Client: The site on leucine-responsive regulatory protein mixes hydrophobic side chains, exposed strand backbone and charges of both signs. How does a small helical binder cover the greasy parts without leaving polar groups unsatisfied?

The target is: MVVRVELDAIDMKILRELQDDGRITNVELAERVGISAPPCLRRVRKLEEAGVIRGYRALLNASALGYDLVAFCMVGLKHQSDANLKAFAARTASWPLVREAWMVSGESDFLLQCVAENLASFQDFVIEELTATENVDTVRTMLTIRQVKDACQVEI

The starting minibinder, of 85 residues, is: MRRRGGGSVSDRELLEAARELEEIAQQYPRRSAREIIRAMEFVAQNVGTREYYALVLELAELVFNNLMPKAKAVARELLDILAGV

Predicted complex (target, then binder):
């Protein structure tokens, strides 16, 4: 059983405002949620300390920075012991082209989301890094044509 | 689909690139998968429609997944479409 942080209505308003505009000032946030600035700041810090707010980051336009290709790799390992799964998971952290990685159910073991400049650089990664990794058995690649939805928010 | 680069590419230049791509693909495995992908890059950047771009990506995906008989067929199909055949 997982113990969850208790959130009241003001906390939820704070989360909604910050999810829409992470650069909002504390004074403006307090005004929008209907409290004074000092208690608003304390609530935000409590939400951060509790891990409800995981952090703040700029949303970058990858294409504007020359990253025009998003691809997925379904990776099957030869051996799926707990140690081997953890080793591959740790390996993904060393690959800058891998934006996200999940251990998945089904016939493959991992799903990787990769962001690359182009087809050639992605191919170099697949050949020189991914398939060259010990214990990697299969790699199935899926190329995206375009992103049709950006789900950057949690429904609250 | 947004095109990349600073200048336009003529239909003739695109057709020549598609012919080279098809020739390289048919020479597999004497020509490598890496060479096919590199030849594909110019075509991918310069096709004018989403439909043609999707076909180029299908070709690339087949090469990545080592489905080479199908990849050779798609390379020929792309050439035929661009040539108006």
């Amino acid at each position: 059983m997982v113990v969850r942080v208790e959130l009241d209505a003001i906390d939820m308003k704070i989360l909604r405002e910050l999810q829409d505009d992470g650069r909002i000032t504390n004074v403006e946030l307090a005004e929008r949620v209907g409290i004074s600035a000092p208690p608003c700041l304390r609530r935000v810090r409590k939400l951060e300390e509790a891990g409800v707010i995981r952090g703040y980051r700029a949303l970058l336009n990858a294409s504007a920075l020359g990253y025009d290709l998003v691809a997925f790799c379904m990776v099957g390992l030869k051996h799926q012991s707990d140690a081997n799964l953890k080793a591959f998971a740790a390996r993904t952290a060393s690959w800058p082209l891998v934006r996200e990685a999940w251990m998945v159910s089904g016939e493959s073991d991992f799903l990787l989301q990769c962001v690359a400049e182009n087809l050639a650089s992605f191919q170099d990664f697949v050949i020189e890094e991914l398939t060259a990794t010990e214990n990697v058995d299969t790699v199935r690649t899926m190329l995206t044509i375009r992103q049709v939805k950006d789900a950057c928010q949690v429904e609250i | 689909m947004r095109r990349r680069g600073g200048g336009s590419v003529s239909d003739r230049e695109l057709l020549e690139a598609a012919r080279e791509l098809e020739e390289i693909a048919q020479q597999y495995p004497r020509r490598s998968a890496r060479e096919i992908i590199r030849a594909m890059e110019f075509v991918a950047q310069n096709v004018g429609t989403r439909e043609y771009y999707a076909l180029v990506l299908e070709l690339a995906e087949l090469v990545f997944n080592n489905l080479m008989p199908k990849a050779k067929a798609v390379a020929r199909e792309l050439l035929d479409i661009l040539a108006g055949v």

Consultant: Every structure here, and every gain, loss or tie, is a computational estimate rather than a measurement. At the start, the binder's second helix lies against the target's helical residues L119 to E128, while its third helix also reaches the stretch from R140 to R146.

Client: Judge the binder's E61->W variant: does binding drop?

Consultant: Yes, predicted binding drops. E61, on the third helix, rests against target L143 and hydrogen-bonds to its backbone. The tryptophan design has no reliable bound structure, perhaps because a bulky ring cannot replace that hydrogen-bond acceptor. The starting design remains the current lead.

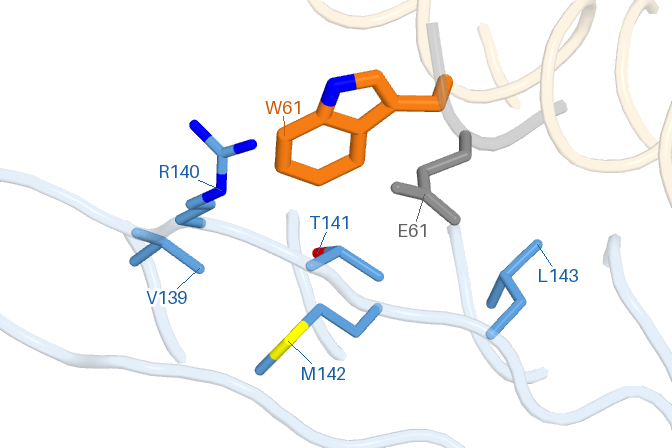
E61->W beside target V139 to L143, with the old side chain gray, the new one orange and target residues blue. Only one of the repeated predictions is pictured each time, with dashes for its possible hydrogen bonds; a bond that most other predictions lack is treated as absent in the text.

Client: Tell me if E41->T + F64->I compromises binding.

Consultant: Yes, modelled binding is compromised. E41, on the second helix, touches target N118, while F64, on the third, spans target L119, F122, Q123, T141 and L143. Isoleucine may fill that space poorly, but the placement is uncertain and the two effects cannot be separated.

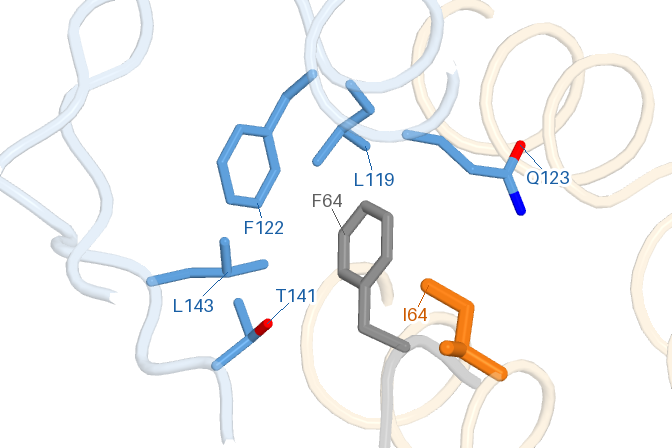
F64->I among target L119, F122, Q123, T141 and L143.

Client: How does binding shift, if at all, with M40->A?

Consultant: It shifts sharply upward in the prediction, making this the current lead. Neither side chain at this second-helix position keeps a contact with the target. Elsewhere, binder A54, L57 and N65 gain packing against target I145, L119 and T141 respectively, while F64 leaves L119. The smaller residue may let the helices settle differently, though no direct contact explains the gain.

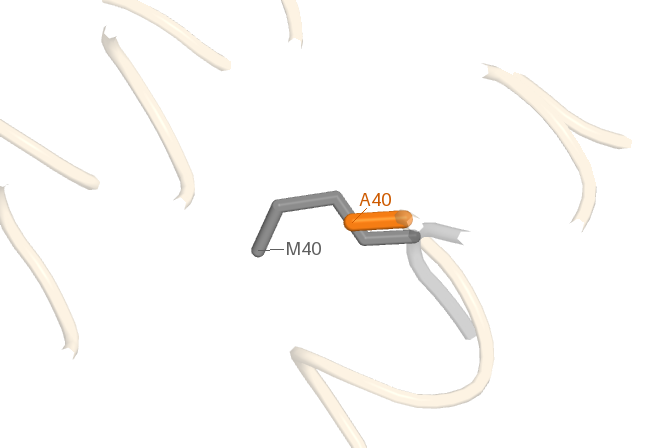
M40->A, with no target residue near enough to draw.

Client: Judge E41->R on that lead: does binding drop?

Consultant: Yes, it is predicted to drop steeply, with no dependable placement. In the current lead, E41 touches target N118 and hydrogen-bonds to the L119 backbone. A backbone NH needs an acceptor, and arginine, being a longer donor, probably cannot serve.

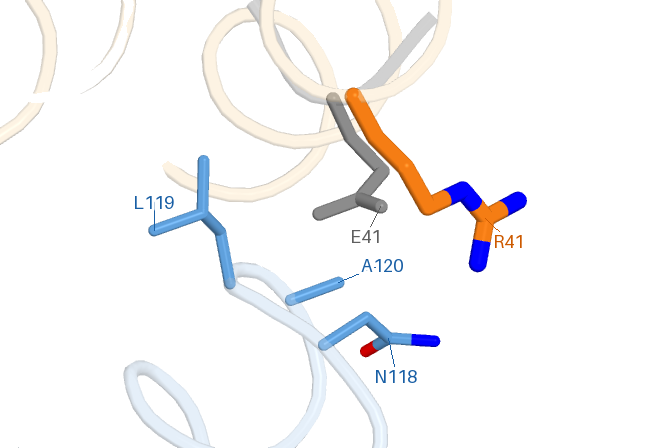
E41->R beside target N118, L119 and A120.

Client: Tell me if R50->E + L67->E compromises binding.

Consultant: It doesn't; it strengthens predicted binding, and both substitutions join M40->A in the current lead. R50, on the third helix, holds a positive charge near target R146. Glutamate turns that into a salt bridge and also lies against target I145. In a binder loop, L67 has no lasting contact, whereas E67 pairs with target R140. Better charge matching is the likely reason, though either substitution could supply most of it.

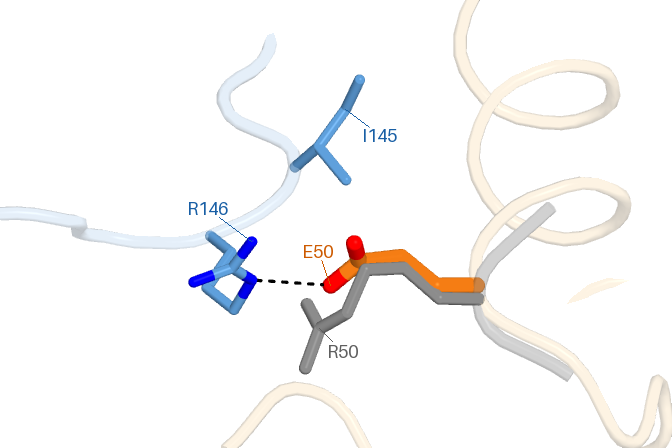
R50->E beside target I145 and R146.

Client: How does binding shift with R4->D + I37->D?

Consultant: Far downward, by the computation, and the bound arrangement is unresolved. Binder loop residue R4 forms a salt bridge with target D68, and I37, on the second helix, covers target L119 and Q123. The aspartates would plausibly repel D68 and bury a charge against leucine.

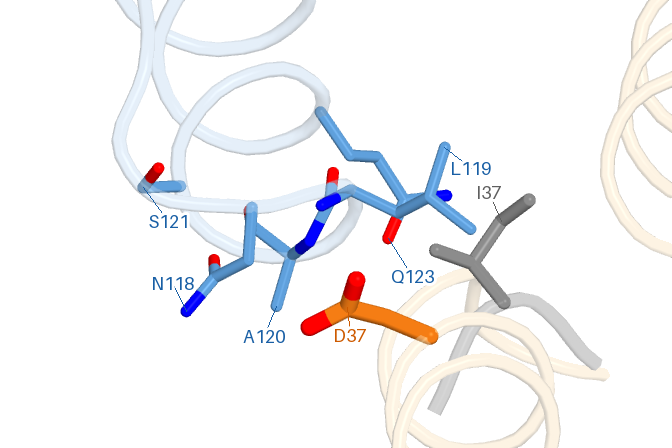
I37->D near target N118, L119, A120 and Q123.

Client: Judge E61->W + N65->M: does binding drop?

Consultant: Yes, modelled binding drops heavily, leaving no trustworthy complex. These third-helix residues hydrogen-bond to the target's strand backbone, E61 at L143 and N65 at T141. Two largely nonpolar replacements probably leave those backbone groups without partners.

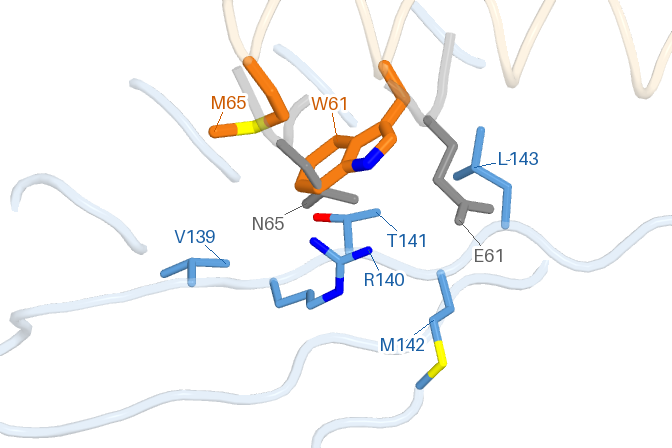
E61->W + N65->M along target V139 to L143.

Client: Does R34->I + N65->S compromise binding?

Consultant: Yes, severely, in the prediction. From the second helix, R34 forms salt bridges with target D124 and E128 and leans on Q123 and I127. Isoleucine has no charge to offer, and serine may be too short to reach target T141 as N65 does. Without a reliable structure, both explanations are inferences.

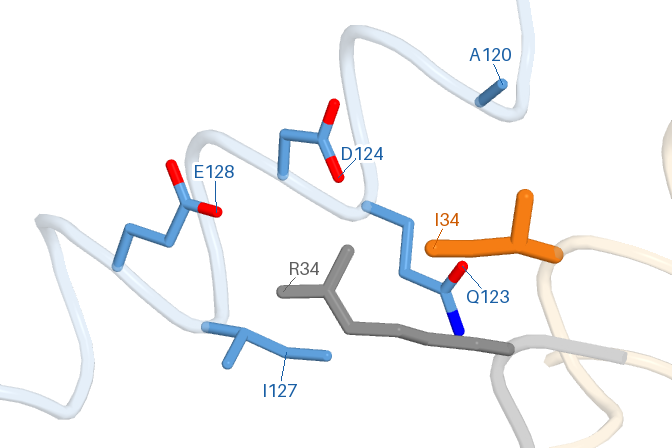
R34->I facing target Q123, D124, I127 and E128.

Client: Which way, if any, does A33->Y + N65->H move binding?

Consultant: Expected binding falls a long way, and the binder's position is uncertain. A33, on the second helix, sits close enough for its backbone to hydrogen-bond to target Q123, so tyrosine may crowd it. Histidine is polar, but may miss the geometry of N65's bond to target T141.

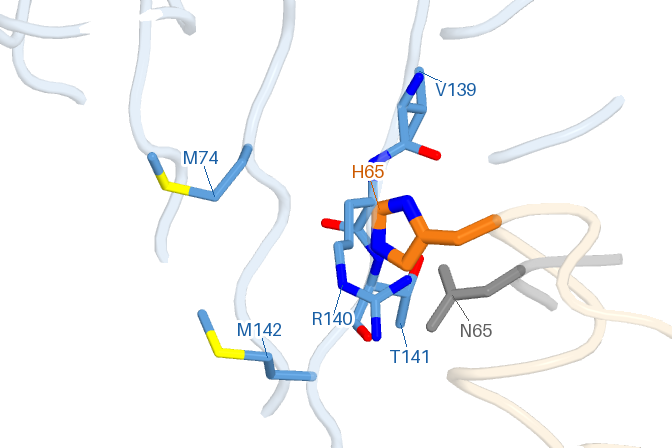
N65->H near target M74 and V139 to M142.

Client: Judge R38->L + Y53->M: does binding drop?

Consultant: Yes, predicted binding drops greatly. Position 38, on the second helix, only grazes target A120 with either side chain. On the third helix, Y53 lies against target I145, a contact methionine fails to keep. Binder A33 also loses its bond to target Q123, and R34 loses I127 and E128. The pair seems to disturb how both helices sit.

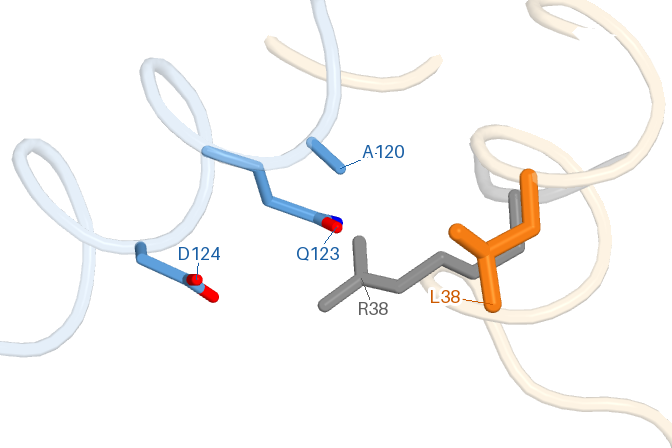
R38->L near target A120, Q123 and D124.

Client: Tell me if A60->F compromises binding.

Consultant: Yes, computed binding is badly compromised, with no convincing docked arrangement. A60, on the third helix, already touches target L119 with just a methyl group. Phenylalanine suits leucine chemically, so the likely problem is lack of room.

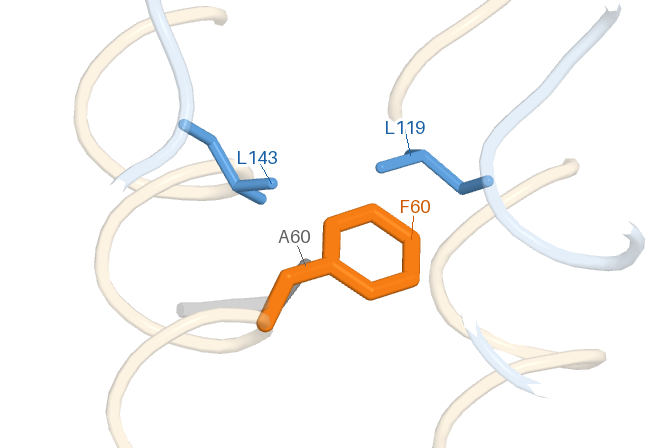
A60->F beside target L119 and L143.

Client: How does binding shift with R34->N + N65->H?

Consultant: Steeply downward, as modelled, and no clear complex emerges. Asparagine is neutral and probably too short to replace R34 at target D124 and E128. Histidine again puts the bond to target T141 at risk, so neither substitution can be blamed alone.

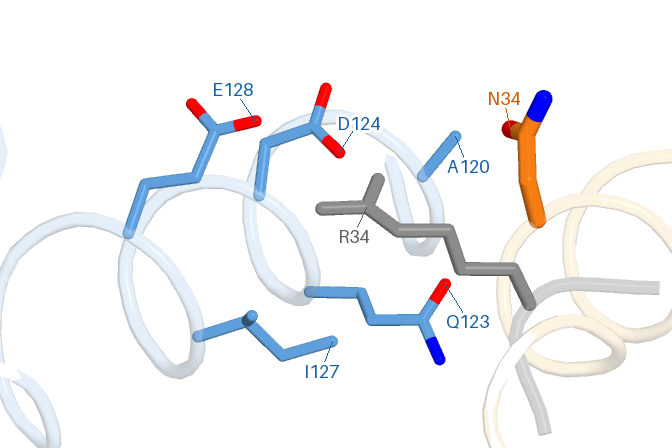
R34->N facing target Q123, D124, I127 and E128.

Client: Judge A60->L + F64->N: does binding drop?

Consultant: Yes, the predicted drop is large and the placement unreliable. Leucine adds bulk where A60 meets target L119, while asparagine removes the ring lying against target F122, Q123, T141 and L143. The design may overfill one spot and underfill its neighbor.

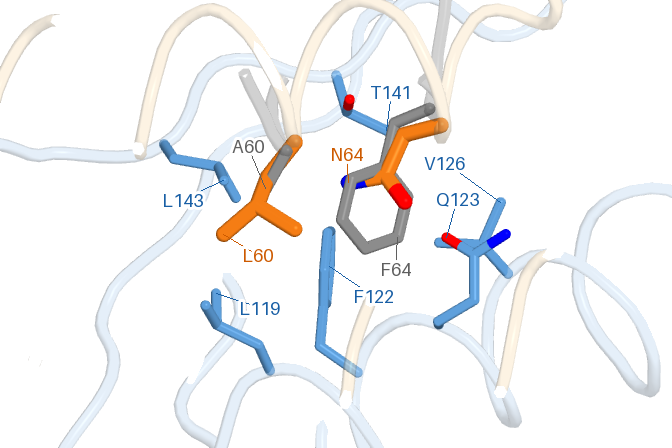
A60->L + F64->N among target L119, F122, Q123, T141 and L143.

Client: Does Y53->F + E61->Q compromise binding?

Consultant: Yes, predicted binding weakens, although the local contacts don't explain why. F53 still meets target I145, and Q61 keeps the bond to target L143 while adding contact with T141. Elsewhere, binder M1 picks up target D68 and L119, but R34 loses I127 and L57 loses L143. The missing hydroxyl or charge could matter.

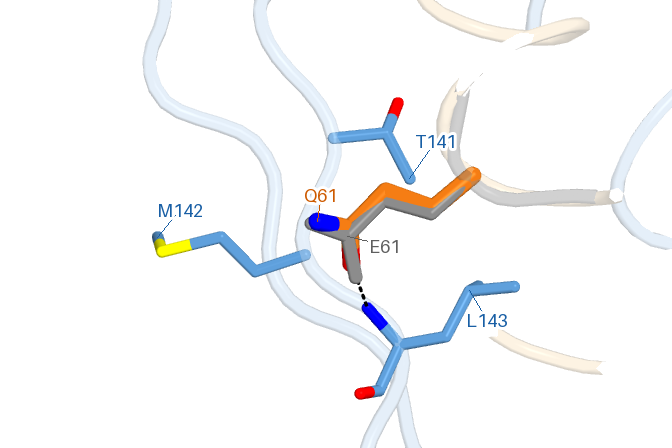
E61->Q beside target T141, M142 and L143.

Client: How does binding shift, if at all, with R4->E?

Consultant: It doesn't shift appreciably in the prediction, so the current lead keeps R4. The salt bridge to target D68 disappears and glutamate finds no stable partner. That bridge seems dispensable, which points toward I37->D as the main trouble in the earlier aspartate pair.

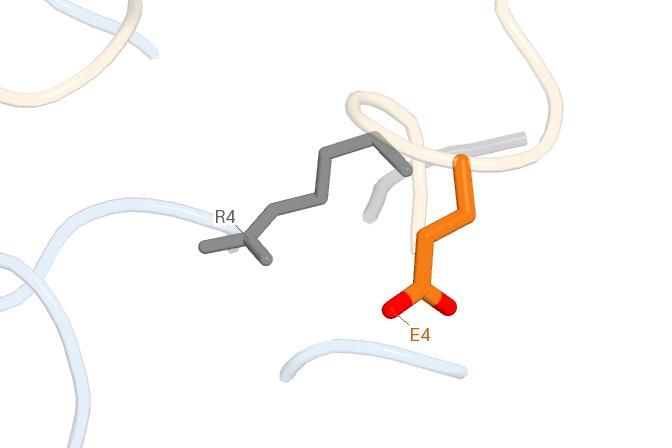
R4->E, with no target residue close enough to show.

Client: Judge A33->S + E41->D: does binding drop?

Consultant: No, predicted binding climbs, and both substitutions enter the current lead. S33 keeps the backbone bond to target Q123 and adds another through its hydroxyl. Where E41 now only touches target N118, D41 also contacts L119 and hydrogen-bonds to the backbones of L119 and A120. The shorter carboxylate appears well placed to cap the start of that target helix, though the serine may contribute too.

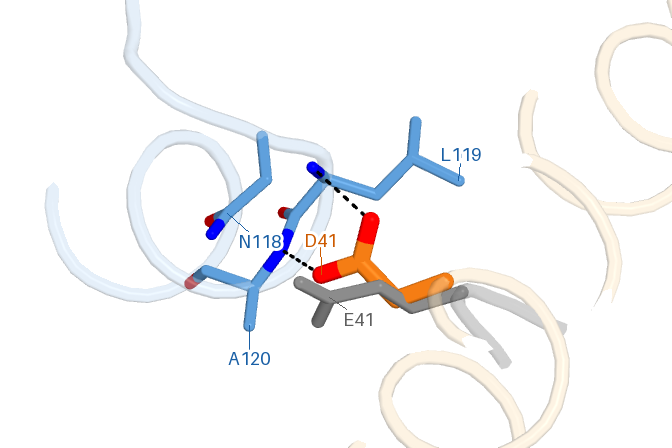
E41->D beside target N118, L119 and A120.

Client: Tell me if I37->F + L57->K compromises binding.

Consultant: Yes, modelled binding suffers greatly, and the binder has no dependable position. I37 fits against target L119 and Q123, where a ring may be too large. L57, on the third helix, contacts target L119, L143 and I145, a hydrophobic cluster where lysine's charge would probably be costly to bury.

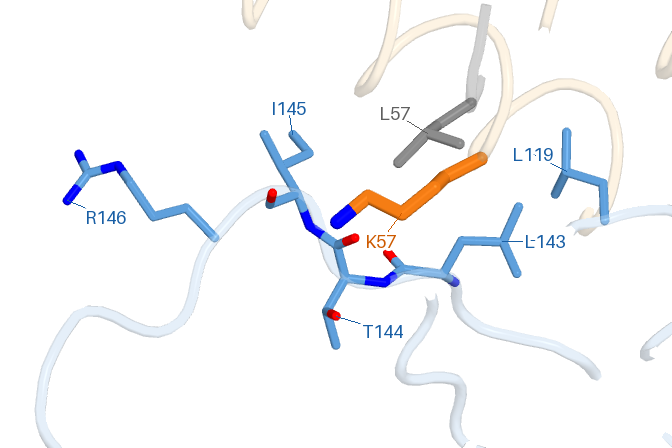
L57->K near target L119 and L143 to R146.

Client: Which design comes out best overall?

Consultant: The one carrying A33->S + M40->A + E41->D + R50->E + L67->E. It is predicted to bind far better than the start, with a confidently modelled interface.

Its sequence is: MRRRGGGSVSDRELLEAARELEEIAQQYPRRSSREIIRAADFVAQNVGTEEYYALVLELAELVFNNEMPKAKAVARELLDILAGV

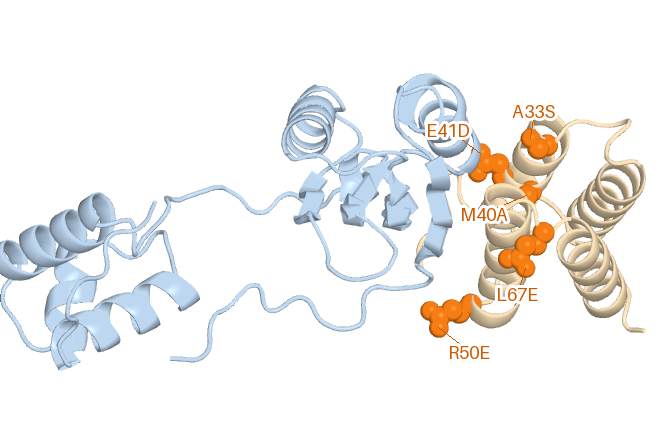
The whole final complex, with the target pale blue, the binder pale orange and side chains that differ from the start as orange spheres.

Client: What does this target want from a binder?

Consultant: The predictions favor a closely fitted hydrophobic center: binder I37, L57 and A60 on target L119, F64 against target F122 and L143, and Y53 and A54 on target I145. They prefer alanine at binder position 60, and also at 40, away from direct contact.

Around that center, they favor polar side chains that meet the target's backbone: D41 at L119 and A120, E61 at L143, and N65 at T141. A small hydroxyl at binder position 33 suits target Q123. Charges are best opposed, with R34 facing target D124 and E128, and E50 facing target R146. The case for binder E67 is weaker, since its salt bridge is absent from the final interface.

They disfavor large aromatics at binder positions 60 and 61, and arginine at 41. Less certainly, because those substitutions come in pairs, they argue against charges at 37 or 57 and against giving up R34, F64 or N65.